The starting design is a 66-residue minibinder that lays two helices against BUD32, a subunit of the EKC/KEOPS complex, here from Hypocreales. All structures and outcomes described here are computed, and none comes from an experiment.

Target sequence: MADNSVEYPNVEYPGGFGIHDVIGYGNSSLLVLDSRTLETVTAIKKPLDANGALHVDRERQIYERFARQGGHGGLLKYYGTVENGIRLEYAARHDLDTPDVIEQPLHVRRRWIMQIAVALCFIHGAGVIHGDLRRANILVDDKLHAKVADFAGSSLDLSPLLIESPAFNPYYTPLSTKGDIYAFDQI

Starting binder: MELSEEDKRFIKELFKSLFSEDDPEFKEVIEEVKEEVKEELEEMEKKGIKVPSDFDESLGIIFPDL

This is the structural model for those sequences.
């Protein structure tokens, strides 16, 4: 169980939720698990501050663009807005950066490559450039299908990318400065 | 719109991390993936979804011939 005892100032949880519902947080947003509003489990992504609101709004615009293009199975389902946040399909913390992922049968790994390639084509066809494509941003659902995720820093219609400075990652030289940033990237 | 060089690099690195050139099924996997991706893109074009103009060339770079 992740220890999430630190509460960010100026952040209110969605109604009926608290710190024990948090399943992730970053520099700009908080991810809250909602197992009680719909018949399926979903995640609510909320901004932490004004910069976070910009990122969450960009991701909202992008998911709404995907919906207008007919949707695609290589993306998380989008359930609309919730207060100043968005509701997305909950994928467990399974992503292509976990060690046991490469132990899957050949036909599963072959399918993942195909699914990712096709999803990128859909994404680009919708006028979106991901901008931070890496294994941690490819989620795997409970049926072992790959989904491209995390459009908070992405470009829509050639807008500038909103990619923050390199996040905490043990394989990168840290940017100067903020202890808060280091603690944030632990989950 | 063309796939970015960054996207092509990501797919290539991912393929290398998930498959070994020594895998006895390696050649079949490459050809099957190329064909399935091509078929999916043709279906997207039939639906009016825009696909990258350089995708066939990108497939050859991403999934090298056996």
């Amino acid at each position: 169980m992740a220890d999430n005892s630190v509460e960010y100032p100026n952040v209110e949880y969605p109604g009926g939720f608290g710190i024990h519902d948090v399943i992730g947080y970053g520099n700009s947003s908080l991810l809250v698990l909602d197992s009680r509003t719909l018949e399926t489990v979903t995640a609510i992504k909320k901004p932490l501050d004004a910069n976070g609101a910009l990122h969450v709004d960009r991701e909202r615009q992008i998911y709404e663009r995907f919906a207008r293009q007919g949707g695609h199975g290589g993306l998380l389902k989008y359930y609309g807005t919730v207060e100043n946040g968005i509701r997305l399909e909950y994928a467990a913390r399974h992503d292509l950066d976990t060690p046991d992922v490469i132990e899957q049968p050949l036909h599963v790994r072959r399918r993942w490559i195909m699914q990712i390639a096709v999803a990128l084509c859909f994404i680009h066809g919708a006028g979106v450039i991901h901008g931070d494509l890496r294994r941690a941003n490819i989620l795997v659902d409970d049926k072992l299908h790959a989904k491209v995720a995390d459009f908070a820093g992405s470009s829509l219609d050639l807008s500038p990318l909103l990619i923050e400075s390199p996040a905490f990652n043990p394989y990168y030289t840290p940017l100067s400065t903020k202890g808060d940033i280091y603690a944030f990237d632990q989950i | 719109m063309e796939l970015s060089e960054e996207d092509k690099r990501f797919i290539k690195e991912l393929f290398k991390s998930l498959f070994s050139e020594d895998d006895p099924e390696f050649k079949e996997v490459i050809e099957e993936v190329k064909e399935e991706v091509k078929e999916e893109l043709e279906e997207m074009e039939k639906k009016g979804i825009k696909v990258p103009s350089d995708f066939d060339e990108s497939l050859g770079i991403i999934f090298p011939d056996l």

The binder's helices lie along a largely nonpolar target helix running from about L106 to G125. The first also reaches the target loop containing L133 and R135, while the second brings acidic side chains to target R110. Each variant is compared with the working design, the best one so far.

## Position 3

Problem: What does swapping L to M at position 3 of the binder do?

Solution: The swap is predicted to be neutral, and the working design stays. Both side chains rest against target H124 from the binder's opening loop, so one nonpolar residue seems to stand in for the other.

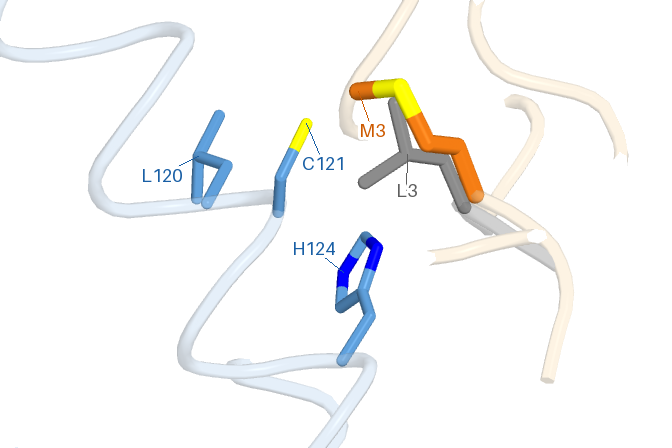
L to M at position 3 near target L120, C121 and H124, with the old binder overlaid on the new pose, the old side chain gray, the new orange and target residues blue. The close-ups each come from a single predicted structure, whose polar contacts are dashed; the text follows the consensus of the predictions, so the two can differ.

## Position 7

Problem: How does D to S at position 7, in the first helix, fare?

Solution: Predicted affinity is much higher, and this becomes the working design. Serine keeps the hydrogen bond to target H124 and touches L120 in place of L133. Binder S4 and E6 also gain hydrogen bonds, to target H124 and the G131 backbone. A small, uncharged residue probably fits this partly nonpolar spot better than a carboxylate, which is costly to bury.

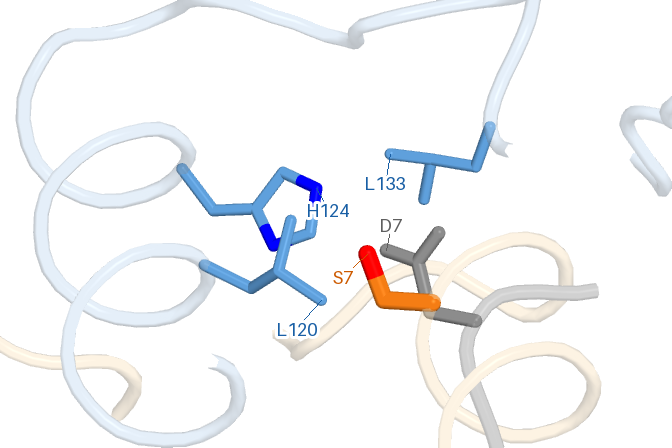
D to S at position 7, with target L120, H124 and L133.

## Positions 3, 9 and 44

Problem: What follows from L to R at position 3, R to I at position 9 and M to Q at position 44 together?

Solution: Predicted affinity is lower, so the variant is dropped. The pose shifts, and binder R3 meets target I129 instead of C121 and H124. Position 9, hardly involved before, has no steady contact. Binder Q44 hydrogen-bonds to the target's C121 backbone but gives up H72 and F122. Lost nonpolar packing may be responsible, though no swap can be singled out.

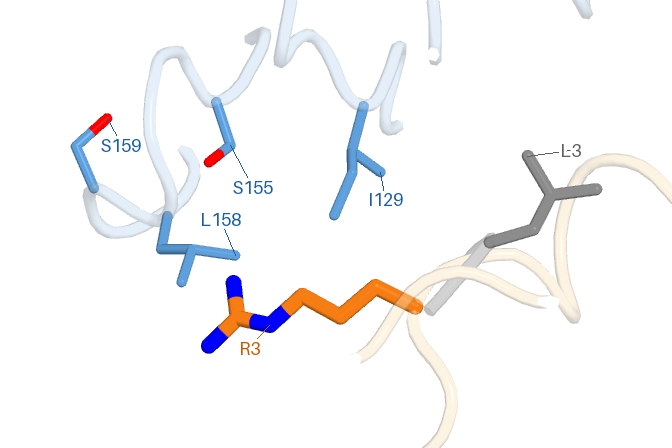
L to R at position 3, with the old binder overlaid on the new pose, near target I129, S155, L158 and S159.

## Positions 33 and 52

Problem: What about V to I at position 33 with P to A at position 52?

Solution: The pair is predicted to be beneficial and is carried forward. In the second helix, the larger I33 reaches target R110 and M114 as well as I113. In the following loop, A52 still touches target C121 and adds a backbone-to-backbone hydrogen bond with it, plausibly because alanine has the amide hydrogen that proline lacks. Either swap could account for the gain.

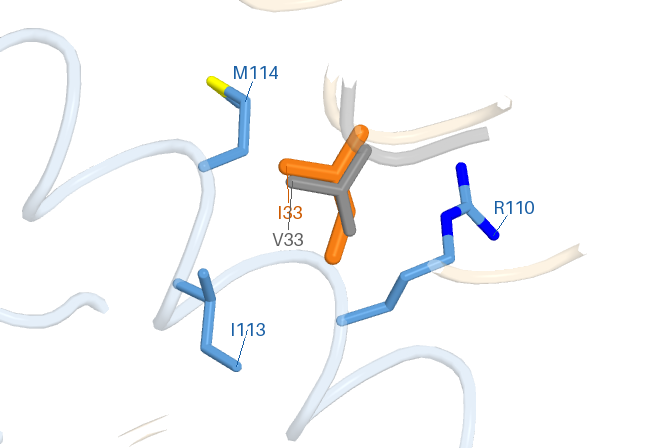
V to I at position 33, with target R110, I113 and M114.

## Position 6

Problem: What is the effect of E to R at position 6, in the first helix?

Solution: Predicted affinity is much lower, and E6 stays. The glutamate hydrogen-bonds to the backbone of target G131, D132 and L133, whereas arginine merely lies against G131. This loop probably offers amide hydrogens, which suit a carboxylate but not another donor.

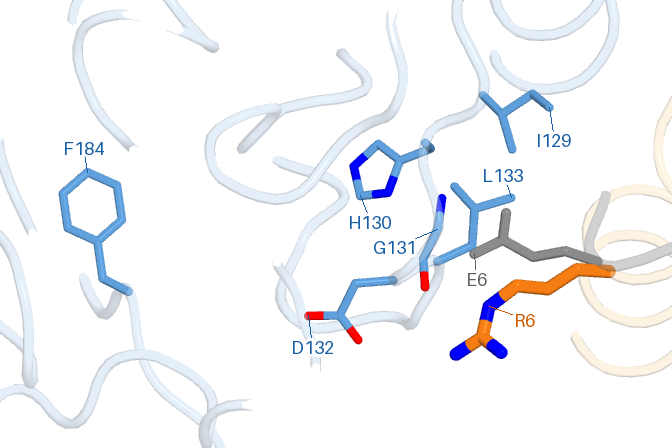
E to R at position 6, beside target I129 through L133 and F184.

## Positions 6, 10 and 18

Problem: How does the binder respond to E to R at position 6, F to W at position 10 and L to E at position 18?

Solution: The combination is predicted to be strongly deleterious and is discarded. No reliable pose emerges, so the new contacts are unknown. Previously, binder F10 lay among target L133, R134, R135 and I138, and L18 against R109 and I113. Added bulk and charge could disturb those sites, but R6 is already costly alone.

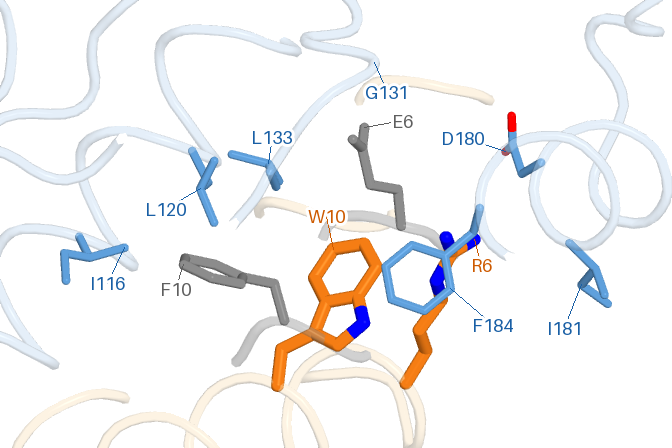
F to W at position 10 and E to R at position 6, overlaid on the earlier pose near target I116, L120, G131 and L133.

## Positions 10, 11 and 15

Problem: What comes of F to I at position 10, I to A at position 11 and F to I at position 15?

Solution: Predicted affinity falls sharply, and the working design stands. The variant cannot be placed with confidence. All three swaps shrink first-helix side chains that cover the target around L133, L120 and I113, respectively. Together they may leave too little nonpolar surface in contact.

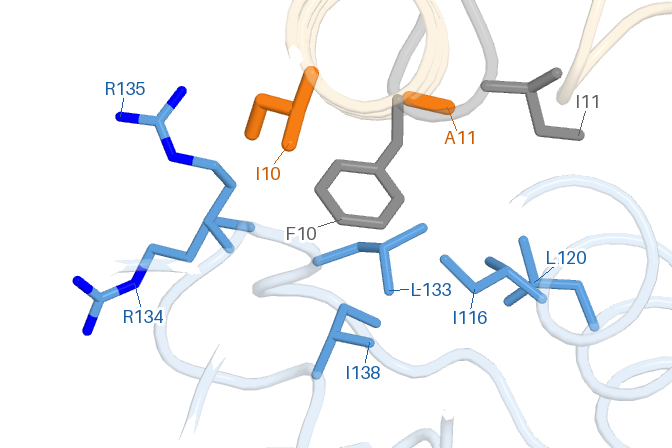
F to I at position 10 and I to A at position 11, with target I116, L120, L133, R134, R135 and I138.

## Position 3 again

Problem: What does L to M at position 3 do in the current working design?

Solution: This time predicted affinity is higher, and M3 is kept. It touches target C121 and H124 but loses leucine's contact with L120, while binder M1 gains G127, L158 and T177. The benefit may come from the opening loop settling differently. Since the swap was neutral earlier, its value appears to depend on the rest of the binder.

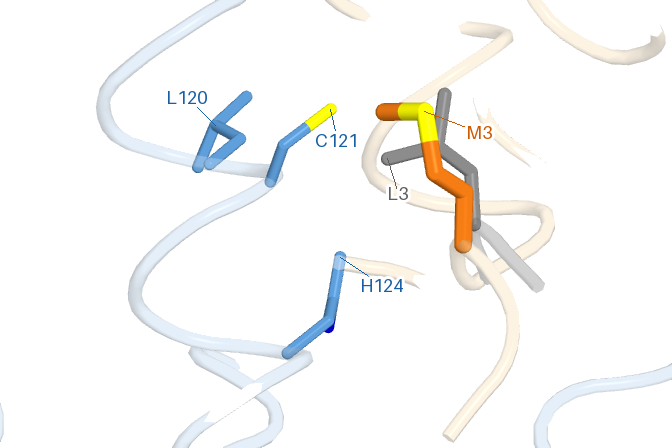
L to M at position 3, with target L120, C121 and H124.

## Position 36

Problem: Does E to M at position 36, in the second helix, make a difference?

Solution: Predicted affinity is about the same, so E36 remains. Glutamate only grazes target M114 in this model, while methionine lies against both R110 and M114. However, binder V37 and L41 lose contact with target A117 and V118, so gains and losses may cancel.

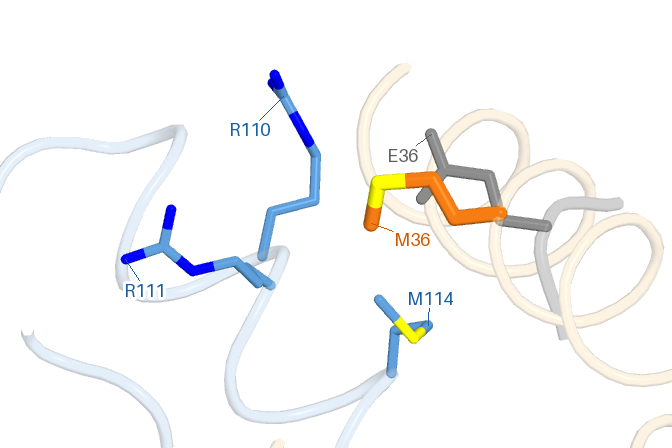
E to M at position 36, with target R110, R111 and M114.

## Position 4

Problem: What happens with S to P at position 4, in the opening loop?

Solution: The swap is predicted to be highly deleterious and is not kept. Proline touches target H124, but serine's backbone hydrogen bond to it disappears, as do the contacts of binder M1 and E5 with target T177. Proline lacks an amide hydrogen and restricts the backbone, either of which could unsettle this loop.

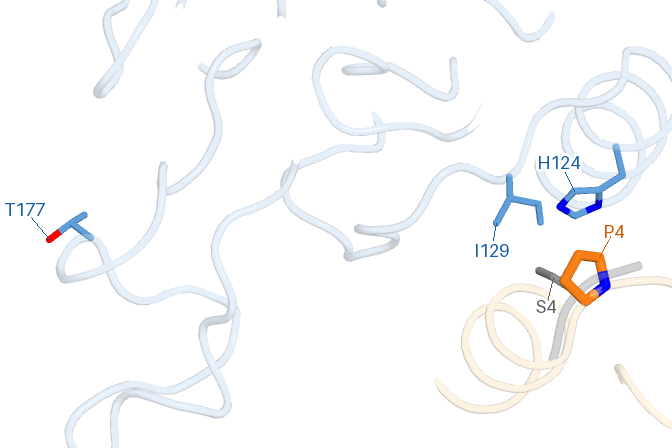
S to P at position 4, with target H124, I129 and T177.

## Position 44

Problem: How does M to F at position 44, in the second helix, turn out?

Solution: Predicted affinity is far lower, and M44 stays. The ring keeps target H72 and F122 and adds V118, so its own contacts do not explain the loss. Elsewhere, binder V37 loses target A117, and M1 and E5 lose T177. A rigid ring may fit less easily than flexible methionine.

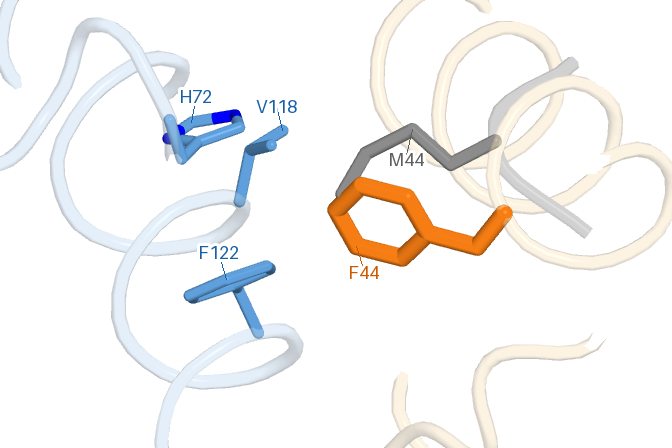
M to F at position 44, with target H72, V118 and F122.

## Position 17

Problem: What does S to K at position 17, in the first helix, change?

Solution: It is predicted to be neutral and is not carried forward. Serine's hydrogen bond to target R135 gives way to a lysine lying against that arginine, with their positive charges close. The hydrogen bond seems dispensable, or the new packing offsets its loss and the repulsion.

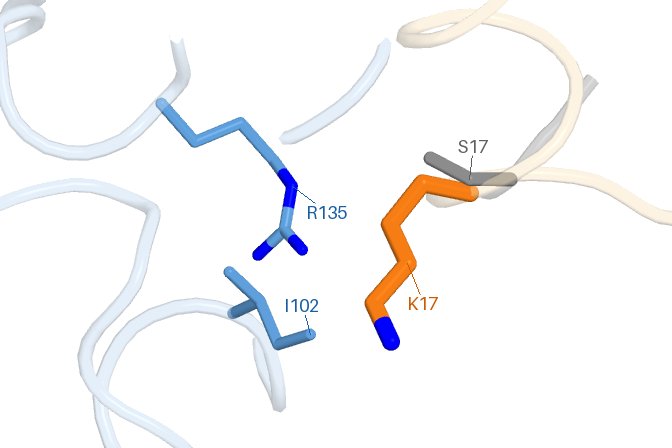
S to K at position 17, with target I102 and R135.

## Position 10

Problem: What results from F to Y at position 10 alone?

Solution: Predicted affinity drops steeply, so F10 is retained. The model finds no dependable pose. Phenylalanine sits among target I116, L133, R134, R135 and I138, where tyrosine's extra hydroxyl may lack room or a hydrogen-bond partner. A closely fitting pocket would also agree with the earlier W and I variants, although those carried other swaps.

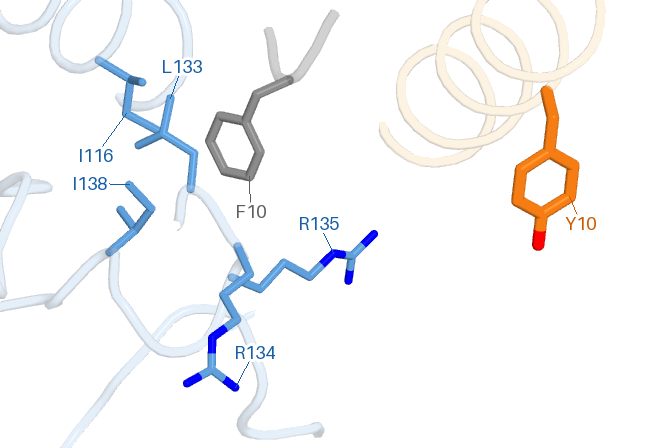
F to Y at position 10, overlaid on the earlier pose, with target I116, L133, R134, R135 and I138.

## Positions 4, 15 and 17

Problem: What do S to T at position 4, F to Y at position 15 and S to F at position 17 do together?

Solution: Predicted affinity is higher, and all three enter the working design. Binder T4 trades the backbone hydrogen bond for packing against target H124 and I129. Y15 touches target I113, as phenylalanine did. F17 loses the hydrogen bond to target R135 but spreads across V101, I102 and R135. Broader nonpolar contact is a plausible cause, though this variant cannot apportion the credit.

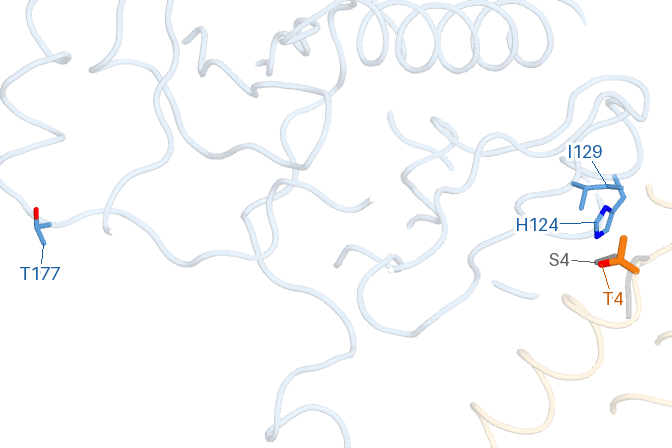
S to T at position 4, with target H124, I129 and T177.

## Position 4 again

Problem: What if T to S at position 4 restores the original residue?

Solution: The reversal is predicted to be strongly deleterious, and T4 stays. Serine only brushes target H124 and I129, suggesting that threonine's methyl group supplies useful packing in this design. Proline's earlier result implies that simply touching H124 is not enough.

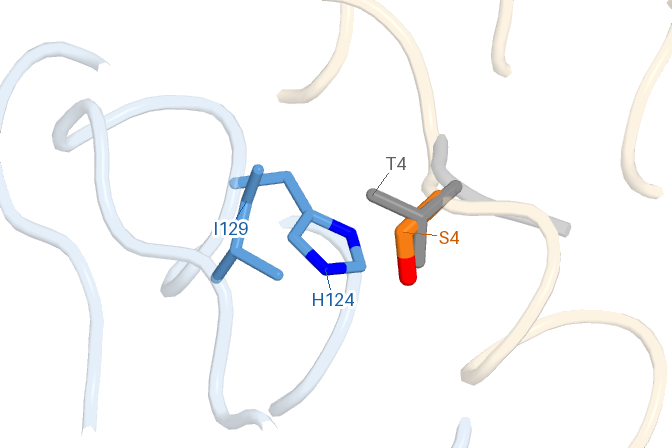
T to S at position 4, with target H124 and I129.

## Position 52

Problem: How does A to S at position 52 affect the design?

Solution: Predicted affinity is much lower, so A52 is kept. Serine preserves both the packing and the backbone hydrogen bond with target C121, leaving no clear local explanation. Farther away, binder S7 loses packing against target L120 and H124, and L18 loses V101, hinting at a subtle change in seating.

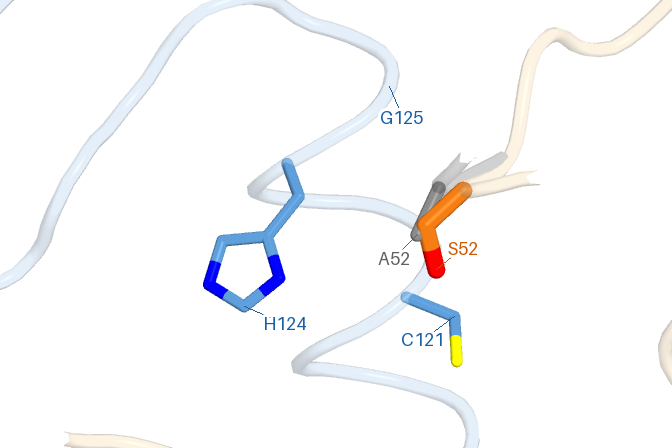
A to S at position 52, with target C121, H124 and G125.

## Position 11

Problem: What is the outcome of I to M at position 11, in the first helix?

Solution: Predicted affinity declines steeply, and I11 remains. Methionine adds target I113 and I116 to isoleucine's A117 and L120, but binder S7 loses L120 and F10 loses I116. The longer side chain may reach farther at its neighbours' expense.

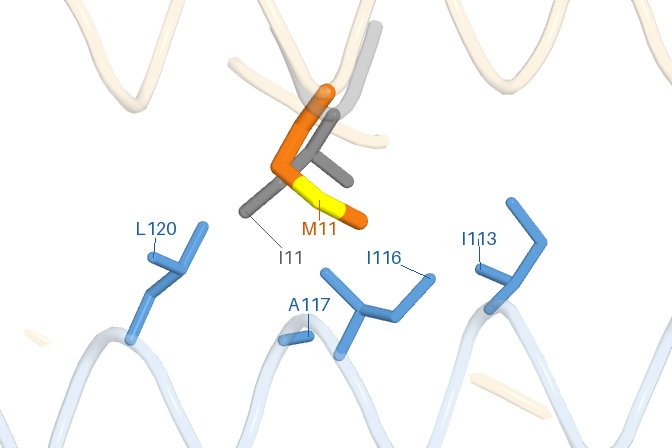
I to M at position 11, with target I113, I116, A117 and L120.

## Positions 2 and 50

Problem: What about E to D at position 2 with K to R at position 50?

Solution: The pair is predicted to be very deleterious and is set aside. Both loop swaps conserve charge, yet D2 loses a faint contact with target H124, and R50 only skims Q69, F122 and G125, where lysine rested against G125. Binder M1 also loses target H124, G127 and I129. That loosening may matter, but the swaps cannot be judged separately.

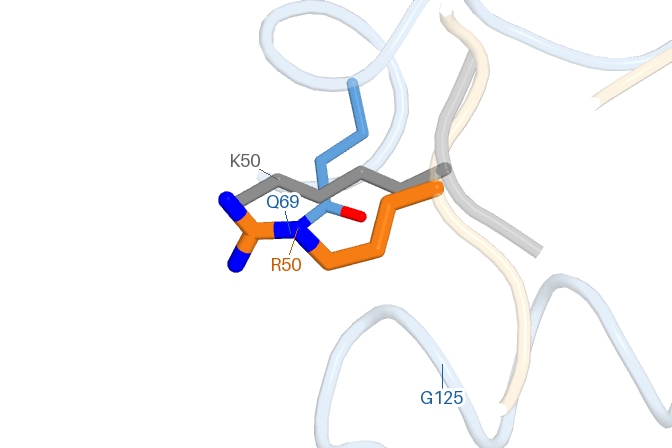
K to R at position 50, with target Q69 and G125.

## What the target wants

The best design overall is the working design formed by the joint swaps at positions 4, 15 and 17. It differs from the start by M3, T4, S7, Y15, F17, I33 and A52, and has much higher predicted affinity and a confidently modelled interface.

Final binder: MEMTEESKRFIKELYKFLFSEDDPEFKEVIEEIKEEVKEELEEMEKKGIKVASDFDESLGIIFPDL

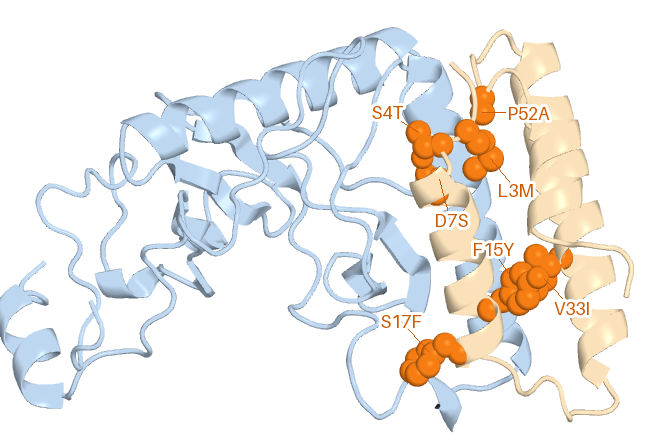
The final complex, with the target pale blue, the binder pale orange and side chains that differ from the start as orange spheres.

The predictions favor well-fitted nonpolar side chains along the target helix: binder I11 at target A117 and L120, I33 at I113, M44 at H72 and F122, and A52 at C121. Binder F10 suits the pocket beside target L133 and I138. Around target H124, they favor binder M3, the methyl-bearing T4 and the small, uncharged S7.

Among polar contacts, the clearest predicted preference is for binder E6 against the target's G131 to L133 backbone. Binder E32 and E36 form salt bridges with target R110 in the final model, although position 36 tolerates methionine. Position 17 also appears permissive, and Y15, F17 and I33 are supported only as parts of combinations.

The predictions argue against proline or a return to serine at binder position 4, arginine at 6, aspartate at 7, tyrosine at 10, methionine at 11, phenylalanine at 44 and serine at 52. On this surface, they favor side chains that fit without disturbing their neighbours over ones that simply touch more of the target.